User: How does a nanobody grip a mostly helical surface where greasy methionine, leucine and aromatic side chains lie among charged glutamates and arginines? The target is a U2 snRNP-associated SURP motif-containing protein-like sequence, possibly a single domain.

Target: TLCIALVKVVIPTERPLLQLIHRMIEFVVREGPMFEAMIMNREINNPMFRFLFENQSPAHVYYRWRLYSILQGETPTRWRTDEFRMFKNGSWWRPPPINPYLQGMPEELAPQVEHHIPKKGQLSE

Starting nanobody: QVQLVESGGGLVQPGGSLRLSCAASGIIFPFSTMGWYRQAPGKQRELVARSISVGRTEYADSVKGRFTISRDNDKSTVYLQMNSLKPEDTAVYYCNILHLIGDGSGYESSWGQGTQVTVSS

Predicted starting complex, target first:
């Protein structure tokens, strides 16, 4: 089959897009997969939400990875960087690099990052 | 393709217990909604229990306190522990998973073939 391809995750540079992706993740984590399914159904023709549907685009790849990362308890500044299989039986994924100065440091030497999973917020544009 | 296989149904006396299992196979994103529905003859299929997300479950009023849904994400398996069974629980029980399509472009529901639960003296 063709499931061997490596998916490389790149963080988007456009701030409005990044903010929307993170807002969407906040709602999906709180409400569950049915919320994501509902938004996909409702917004299929909305250009603002194209990142949900263009599955090979860098924005979609980042969204999917960050959602998984947050669900695993990772933070905006600390996440695993080794390649892994996100979908069971699926392709390998390579997370984006982290600032090397902070990665691999003993915990007492690294800046403390507060874990915060947003419980509120709306996709209001 | 996601395929679902249920097991654990059978005949049991009122007040008895059964544990249903549903194993999913295929390419599965580990963030999905899994649940159990049931359908008695001549009636519409109805929700019994749903595991929406981490720590969030939903139960039909008629089974609250008697049924417990649980899941093992490593095995892609969802369970329904059914205690204090009543004749009105008699139905075919179906497993459902709302899952991301393998290319990430949307969601679909996959259903099992069902397992019969009969509660009769």
């Amino acid at each position: 089959t063709l499931c061997i391809a490596l998916v490389k995750v790149v963080i988007p540079t456009e701030r409005p897009l990044l903010q929307l992706i993170h807002r969407m993740i906040e709602f999906v984590v709180r409400e569950g997969p049915m919320f994501e399914a509902m938004i996909m159904n409702r917004e299929i023709n909305n250009p603002m939400f194209r990142f949900l549907f263009e599955n090979q685009s860098p924005a979609h790849v980042y969204y999917r990875w960050r959602l998984y990362s947050i669900l695993q308890g990772e933070t905006p500044t600390r996440w695993r960087t080794d390649e892994f299989r996100m979908f069971k039986n699926g392709s390998w994924w390579r997370p984006p690099p982290i600032n090397p100065y902070l990665q691999g440091m003993p915990e007492e030497l690294a800046p403390q990052v507060e874990h915060h999973i947003p419980k509120k917020g709306q996709l209001s544009e | 393709q996601v395929q679902l296989v249920e097991s654990g149904g059978g005949l049991v006396q009122p007040g008895g217990s059964l544990r249903l299992s549903c194993a999913a196979s295929g390419i599965i994103f580990p963030f999905s909604t899994m649940g159990w529905y049931r359908q008695a003859p001549g009636k519409q299929r109805e929700l019994v229990a749903r595991s929406i997300s981490v720590g969030r479950t939903e139960y039909a009023d008629s089974v609250k306190g008697r049924f417990t849904i649980s899941r093992d994400n490593d095995k892609s398996t969802v369970y329904l522990q059914m205690n204090s069974l009543k004749p009105e629980d008699t139905a075919v029980y179906y497993c459902n998973i709302l899952h991301l399509i393998g290319d990430g472009s949307g969601y679909e529901s996959s259903w099992g073939q069902g397992t019969q639960v009969t509660v009769s003296s």

Model: It has to cover the nonpolar patches while leaving charged groups either in water or with a partner. All structures and binding outcomes here are computed predictions, not assay results. Numbering is sequential along each chain, rather than by an antibody scheme.

User: Does I52K tend to improve or spoil binding?

Model: It is predicted to spoil it badly. The binder's I52, in CDR2, only grazes target E31, G32 and P33, yet with lysine no reliable complex emerges. Such light contacts do not explain so large a loss, and the starting design remains the baseline.

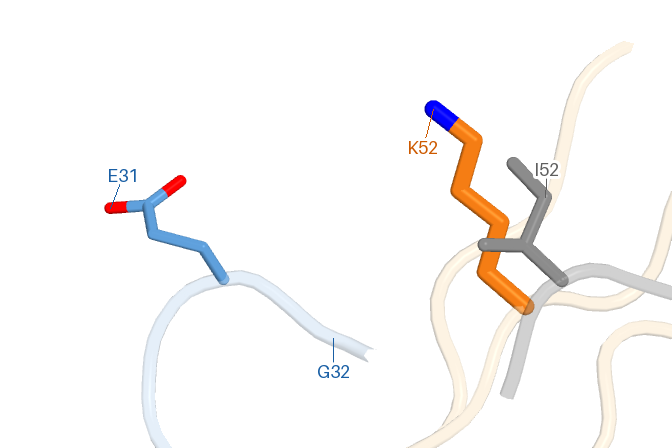
I52K beside target E31 and G32, with the old side chain gray, the new one orange and target residues blue. Each close-up shows one of several predicted models, with close polar atoms joined by dashes; only those that persist from model to model count as bonds in the text.

User: Might the F29L variant be expected to bind more poorly?

Model: No, it should bind better, and it becomes the baseline. In CDR1, F29 lies against target R64, L67, Y68, M86 and F87, whereas leucine keeps no lasting contact. The binder shifts: its F31 gains target R64 and Y68 and leaves V28, while its I28 replaces I27 against target F87 and loses a backbone hydrogen bond to K88. Removing one ring may let another occupy this patch more favorably.

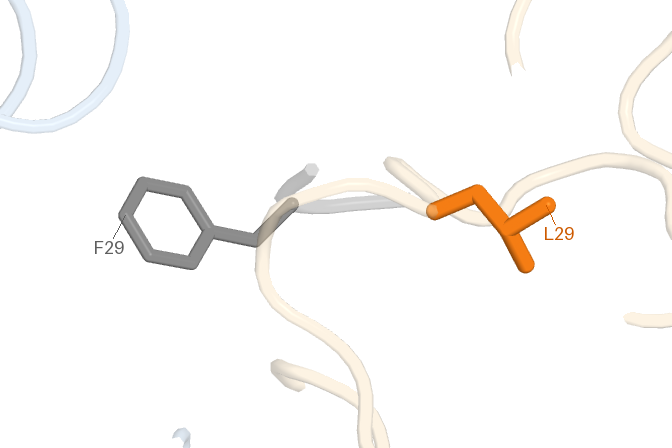
F29L, with the old binder laid onto the new pose and no target residue close enough to draw.

User: Following I28V, how does the binder compare with the baseline?

Model: Its predicted binding is far worse. I28 in CDR1 rests on target F87, and with valine there is no dependable pose. Valine is also branched but one carbon shorter, so it may not reach the ring well.

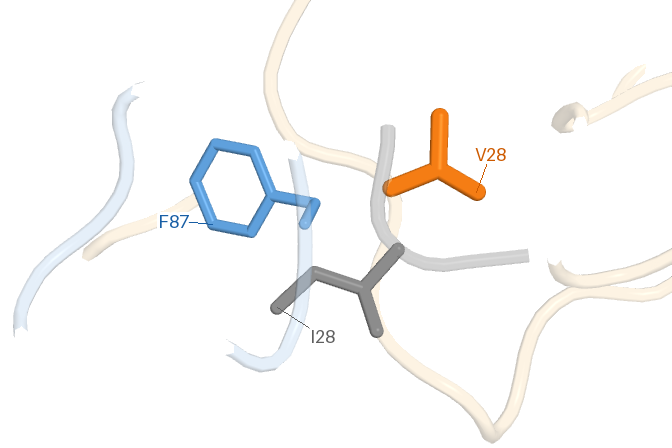
I28V near target F87, with the variant laid onto the earlier design's pose.

User: True or false: L100I makes the nanobody a weaker binder.

Model: True, it is predicted to be much weaker. L100 in CDR3 leans on target R64, whose side chain offers a hydrocarbon stretch below its charge. The variant has no convincing placement. Isoleucine is the same size but branches nearer the backbone, which suggests a problem of shape.

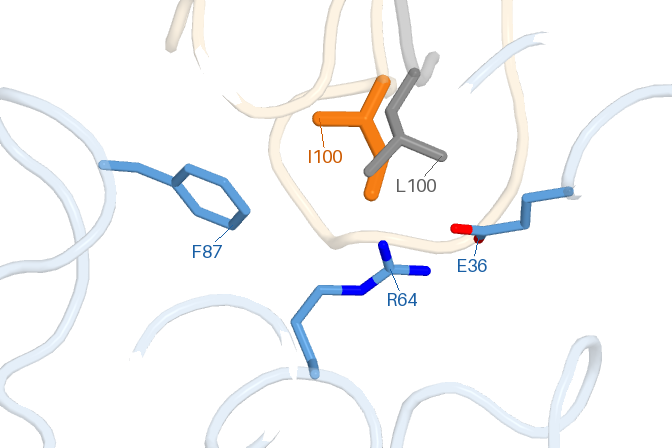
L100I with target E36, R64 and F87.

User: Does Y107F render the binder less effective?

Model: Yes, far less effective in the prediction. Y107 in CDR3 covers target P33, E36, A37 and M40 and hydrogen-bonds to E36. Phenylalanine lacks only the hydroxyl, yet gives no trustworthy complex, so that bond probably matters.

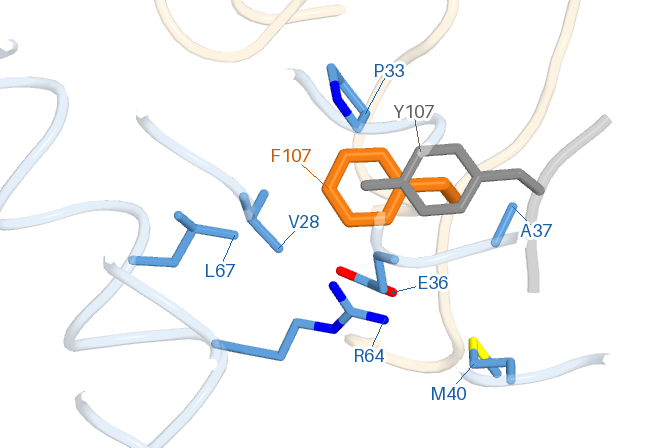
Y107F among target V28, P33, E36, A37, M40, R64 and L67.

User: Does Y107W tend to help or harm binding?

Model: It is expected to harm it severely, and the pose becomes uncertain. Tryptophan can donate a hydrogen bond, but its larger ring holds the donor elsewhere. It may be unable to reach target E36 while fitting against the helix as tyrosine does.

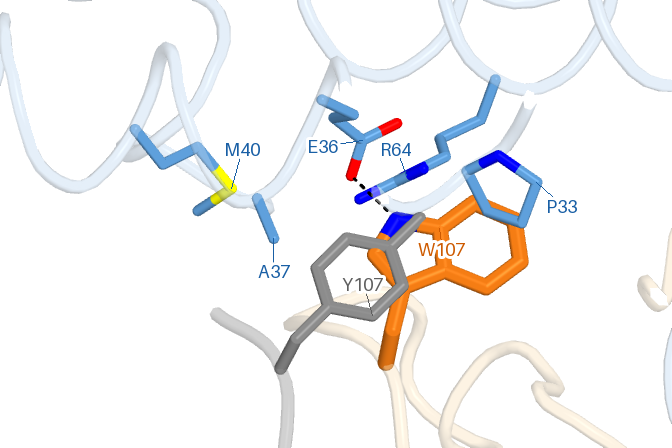
Y107W with target P33, E36, A37, M40 and R64.

User: Might I52N be expected to bind more poorly?

Model: Yes, much poorer binding is expected. The light touch of binder I52 on target E31, G32 and P33 again gives way to an unresolved complex. Since neutral asparagine fares like charged lysine, a nonpolar side chain may be needed to support CDR2 itself.

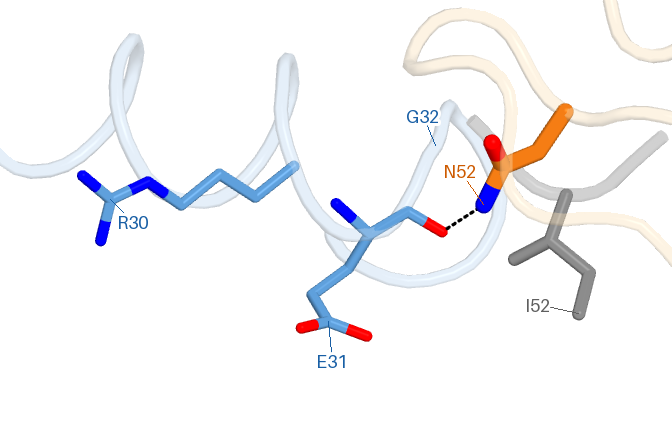
I52N beside target R30, E31 and G32.

User: How does binding after S32N compare with the baseline?

Model: It is computed to be far worse. Both side chains at this CDR1 position just brush target P33, but the binder moves. Its F31 loses target R64, Y68 and M86, its L29 picks up R64 and M86, and its I27 returns to target F87. The larger side chain seems to undo part of the arrangement that F29L brings.

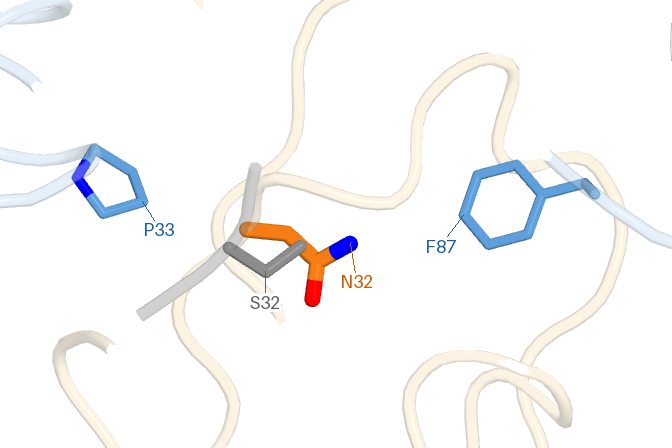
S32N with target P33 and F87.

User: True or false: Y107S weakens binding.

Model: True, modelled binding becomes far weaker, with no credible pose. Serine keeps a hydroxyl but is probably too short to reach target E36 or cover P33, A37 and M40. Taken together, the mutations at binder position 107 suggest a need for both the ring and a precisely placed donor.

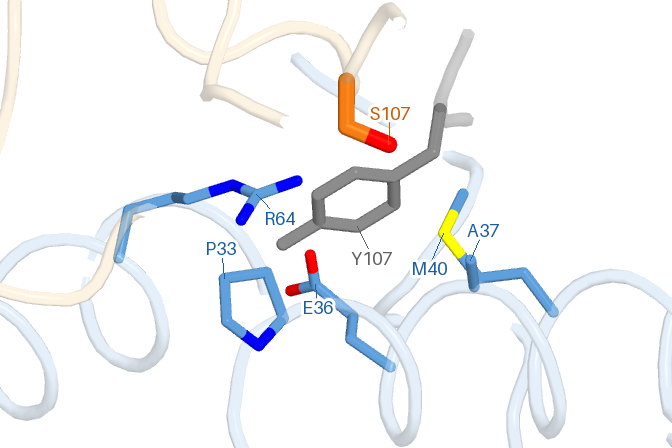
Y107S with target P33, E36, A37, M40 and R64.

User: Does F31K make the binder less effective?

Model: Yes, it is predicted to be much less effective. In the baseline, F31 of CDR1 nestles among target R64, L67, Y68, L71 and M86. With lysine the binder finds no clear seat, plausibly because a positive charge suits neither a greasy hollow nor the neighboring arginine.

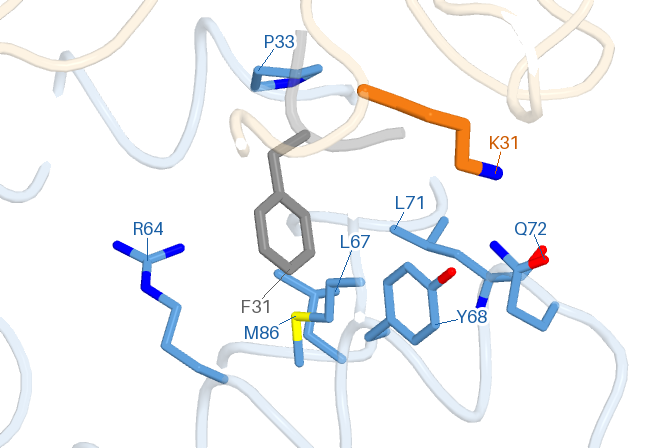
F31K with target P33, R64, L67, Y68, L71, Q72 and M86, the variant laid onto the earlier design's pose.

User: Is S53W likely to improve or spoil binding?

Model: It is predicted to spoil it greatly. S53 in CDR2 hydrogen-bonds to the backbone of target R30 and touches E31. Tryptophan instead meets target V28, G32, P33, L67 and L71 in a shifted pose. Binder R56 loses its salt bridge to target E31, and binder G104 its backbone hydrogen bond to target R64. The new nonpolar contact apparently cannot repay those losses.

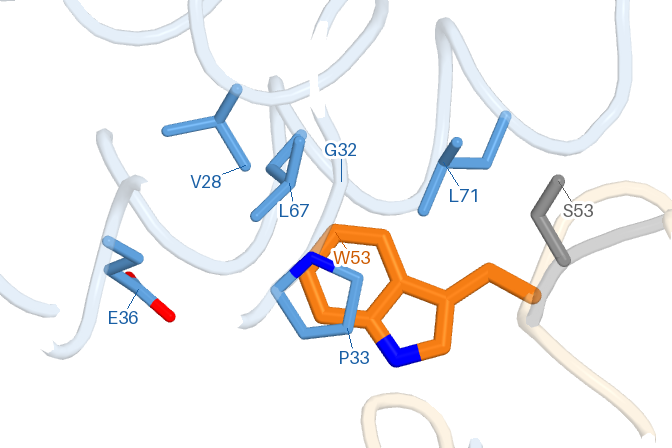
S53W with target V28, G32, P33, E36, L67 and L71, the old binder laid onto the new pose.

User: Might the P30I variant bind more poorly?

Model: No, it is expected to bind better, and P30I joins F29L in the baseline. Proline at this CDR1 position scarcely reaches target Y68, L71 and Q72, while isoleucine settles against them. Its greater reach probably fills space beside binder F31, though freeing the backbone from proline's ring could also contribute.

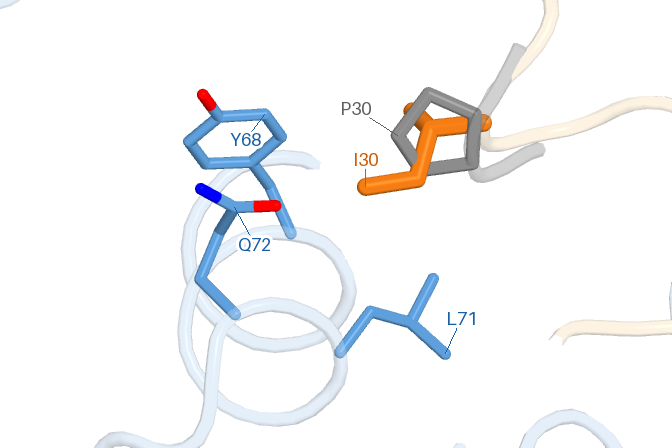
P30I with target Y68, L71 and Q72.

User: Following S105I, how does the binder compare with that baseline?

Model: It is predicted to bind comparably, so serine stays. S105 in CDR3 contacts target F53, and isoleucine extends to N55 as well. A nonpolar group may gain little from touching a polar amide.

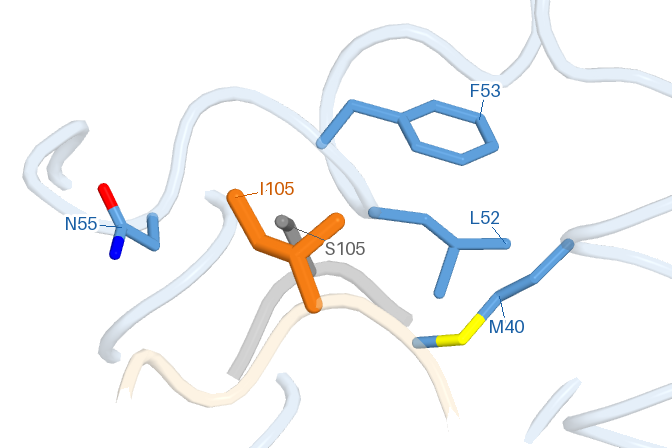
S105I with target M40, L52, F53 and N55.

User: True or false: L100Y makes it a weaker binder.

Model: True, computed binding is far weaker. Tyrosine keeps leucine's contact with target R64 and adds hydrogen bonds to H60 and R64, while the backbone of binder G102 bonds to target N55. However, binder G104 loses its backbone bond to R64, and binder Y107 leaves target M40. As with isoleucine, a different shape may disturb CDR3, here despite the new bonds.

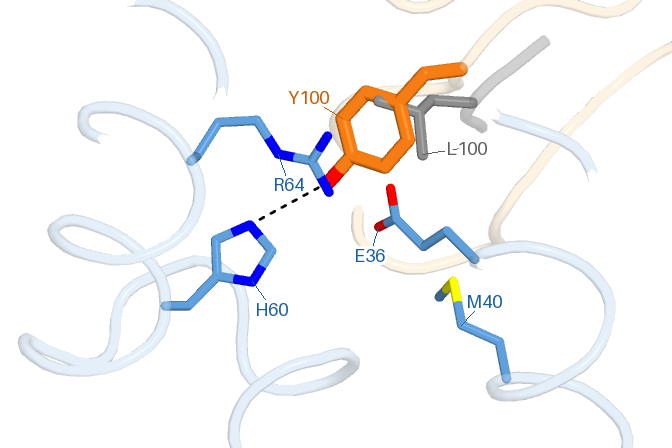
L100Y with target E36, M40, H60 and R64.

User: Does G104P render the binder less effective?

Model: Yes, far less, according to the prediction. The backbone of G104 in CDR3 hydrogen-bonds to target R64. Proline touches target N55 instead, and binder D103 loses its backbone bond to N55. Proline's restricted backbone probably cannot follow the path that glycine allows.

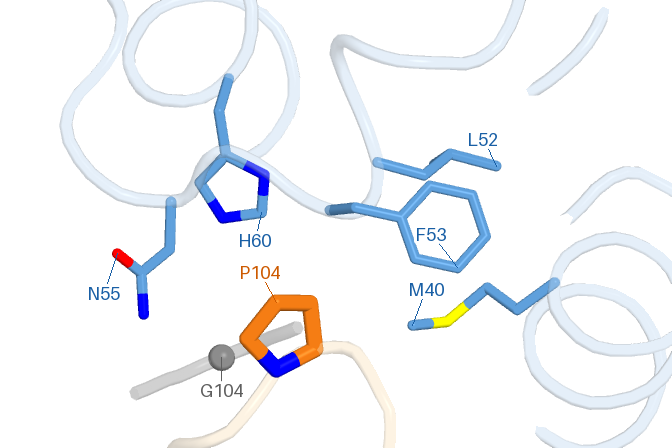
G104P with target M40, L52, F53, N55 and H60.

User: Does D103A tend to improve or spoil binding?

Model: It seems to do neither in the prediction, and is not carried forward. D103 in CDR3 makes a backbone hydrogen bond to target N55, whereas alanine simply rests against that residue. The carboxylate appears to contribute little.

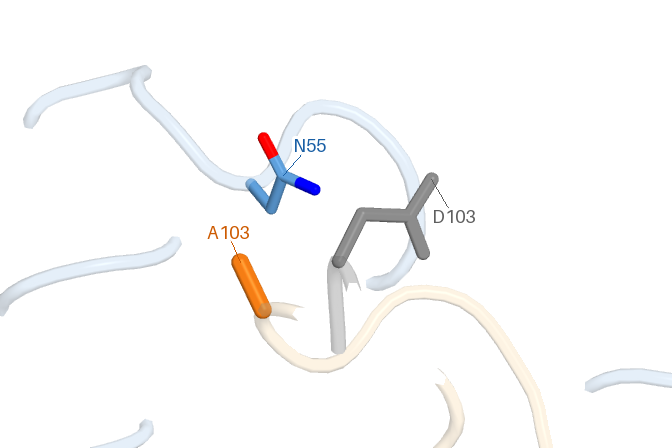
D103A beside target N55.

User: Might L98F be expected to bind more poorly?

Model: No, predicted binding improves, and the mutation is kept. L98 in CDR3 contacts target M34, and phenylalanine holds that contact while also reaching A37. The broader ring likely covers more of this nonpolar helix face, and methionine is generally a good partner for aromatics.

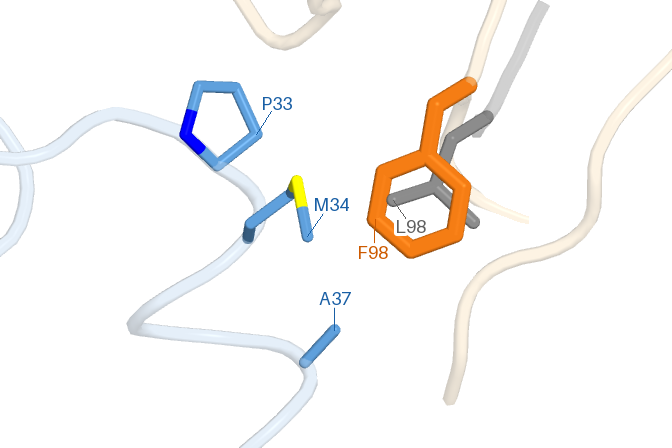
L98F with target P33, M34 and A37.

User: Which design is best overall?

Model: F29L/P30I/L98F, which is predicted to bind far better than the start and has a confidently modelled interface.

Its sequence: QVQLVESGGGLVQPGGSLRLSCAASGIILIFSTMGWYRQAPGKQRELVARSISVGRTEYADSVKGRFTISRDNDKSTVYLQMNSLKPEDTAVYYCNIFHLIGDGSGYESSWGQGTQVTVSS

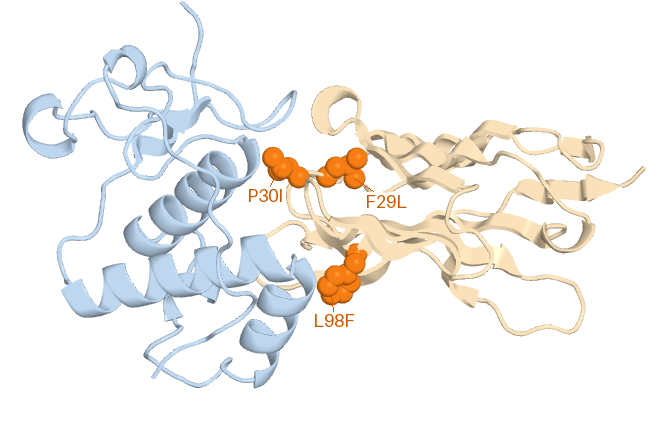
The whole final complex, with the target pale blue, the binder pale orange and the F29L/P30I/L98F side chains as orange spheres.

User: What does this target want from a binder?

Model: The predictions favor close nonpolar cover of two patches. In CDR1, binder F31 fills the hollow formed by target R64, L67, Y68, L71 and M86. It is flanked by binder I30 on target Y68, L71 and Q72, and binder I28 on target F87. Binder position 29 does better as leucine than phenylalanine, apparently by leaving room for F31.

In CDR3, they favor phenylalanine at 98 over target M34 and A37, and tyrosine at 107 along the same helix, bonded to target E36. Leucine suits binder position 100, against target R64, and glycine is preferred to proline at 104. In CDR2, the favored design keeps I52 and a small S53, with R56 forming a salt bridge to target E31. Binder positions 103 and 105 tolerate the mutations tried, without benefit.

The predictions argue against lysine at binder position 31, polar residues at 52, a larger side chain at 32 or 53, and swaps that look conservative at 28, 100 or 107. Extra contacts are best avoided when they come at the cost of those that already seat the loops.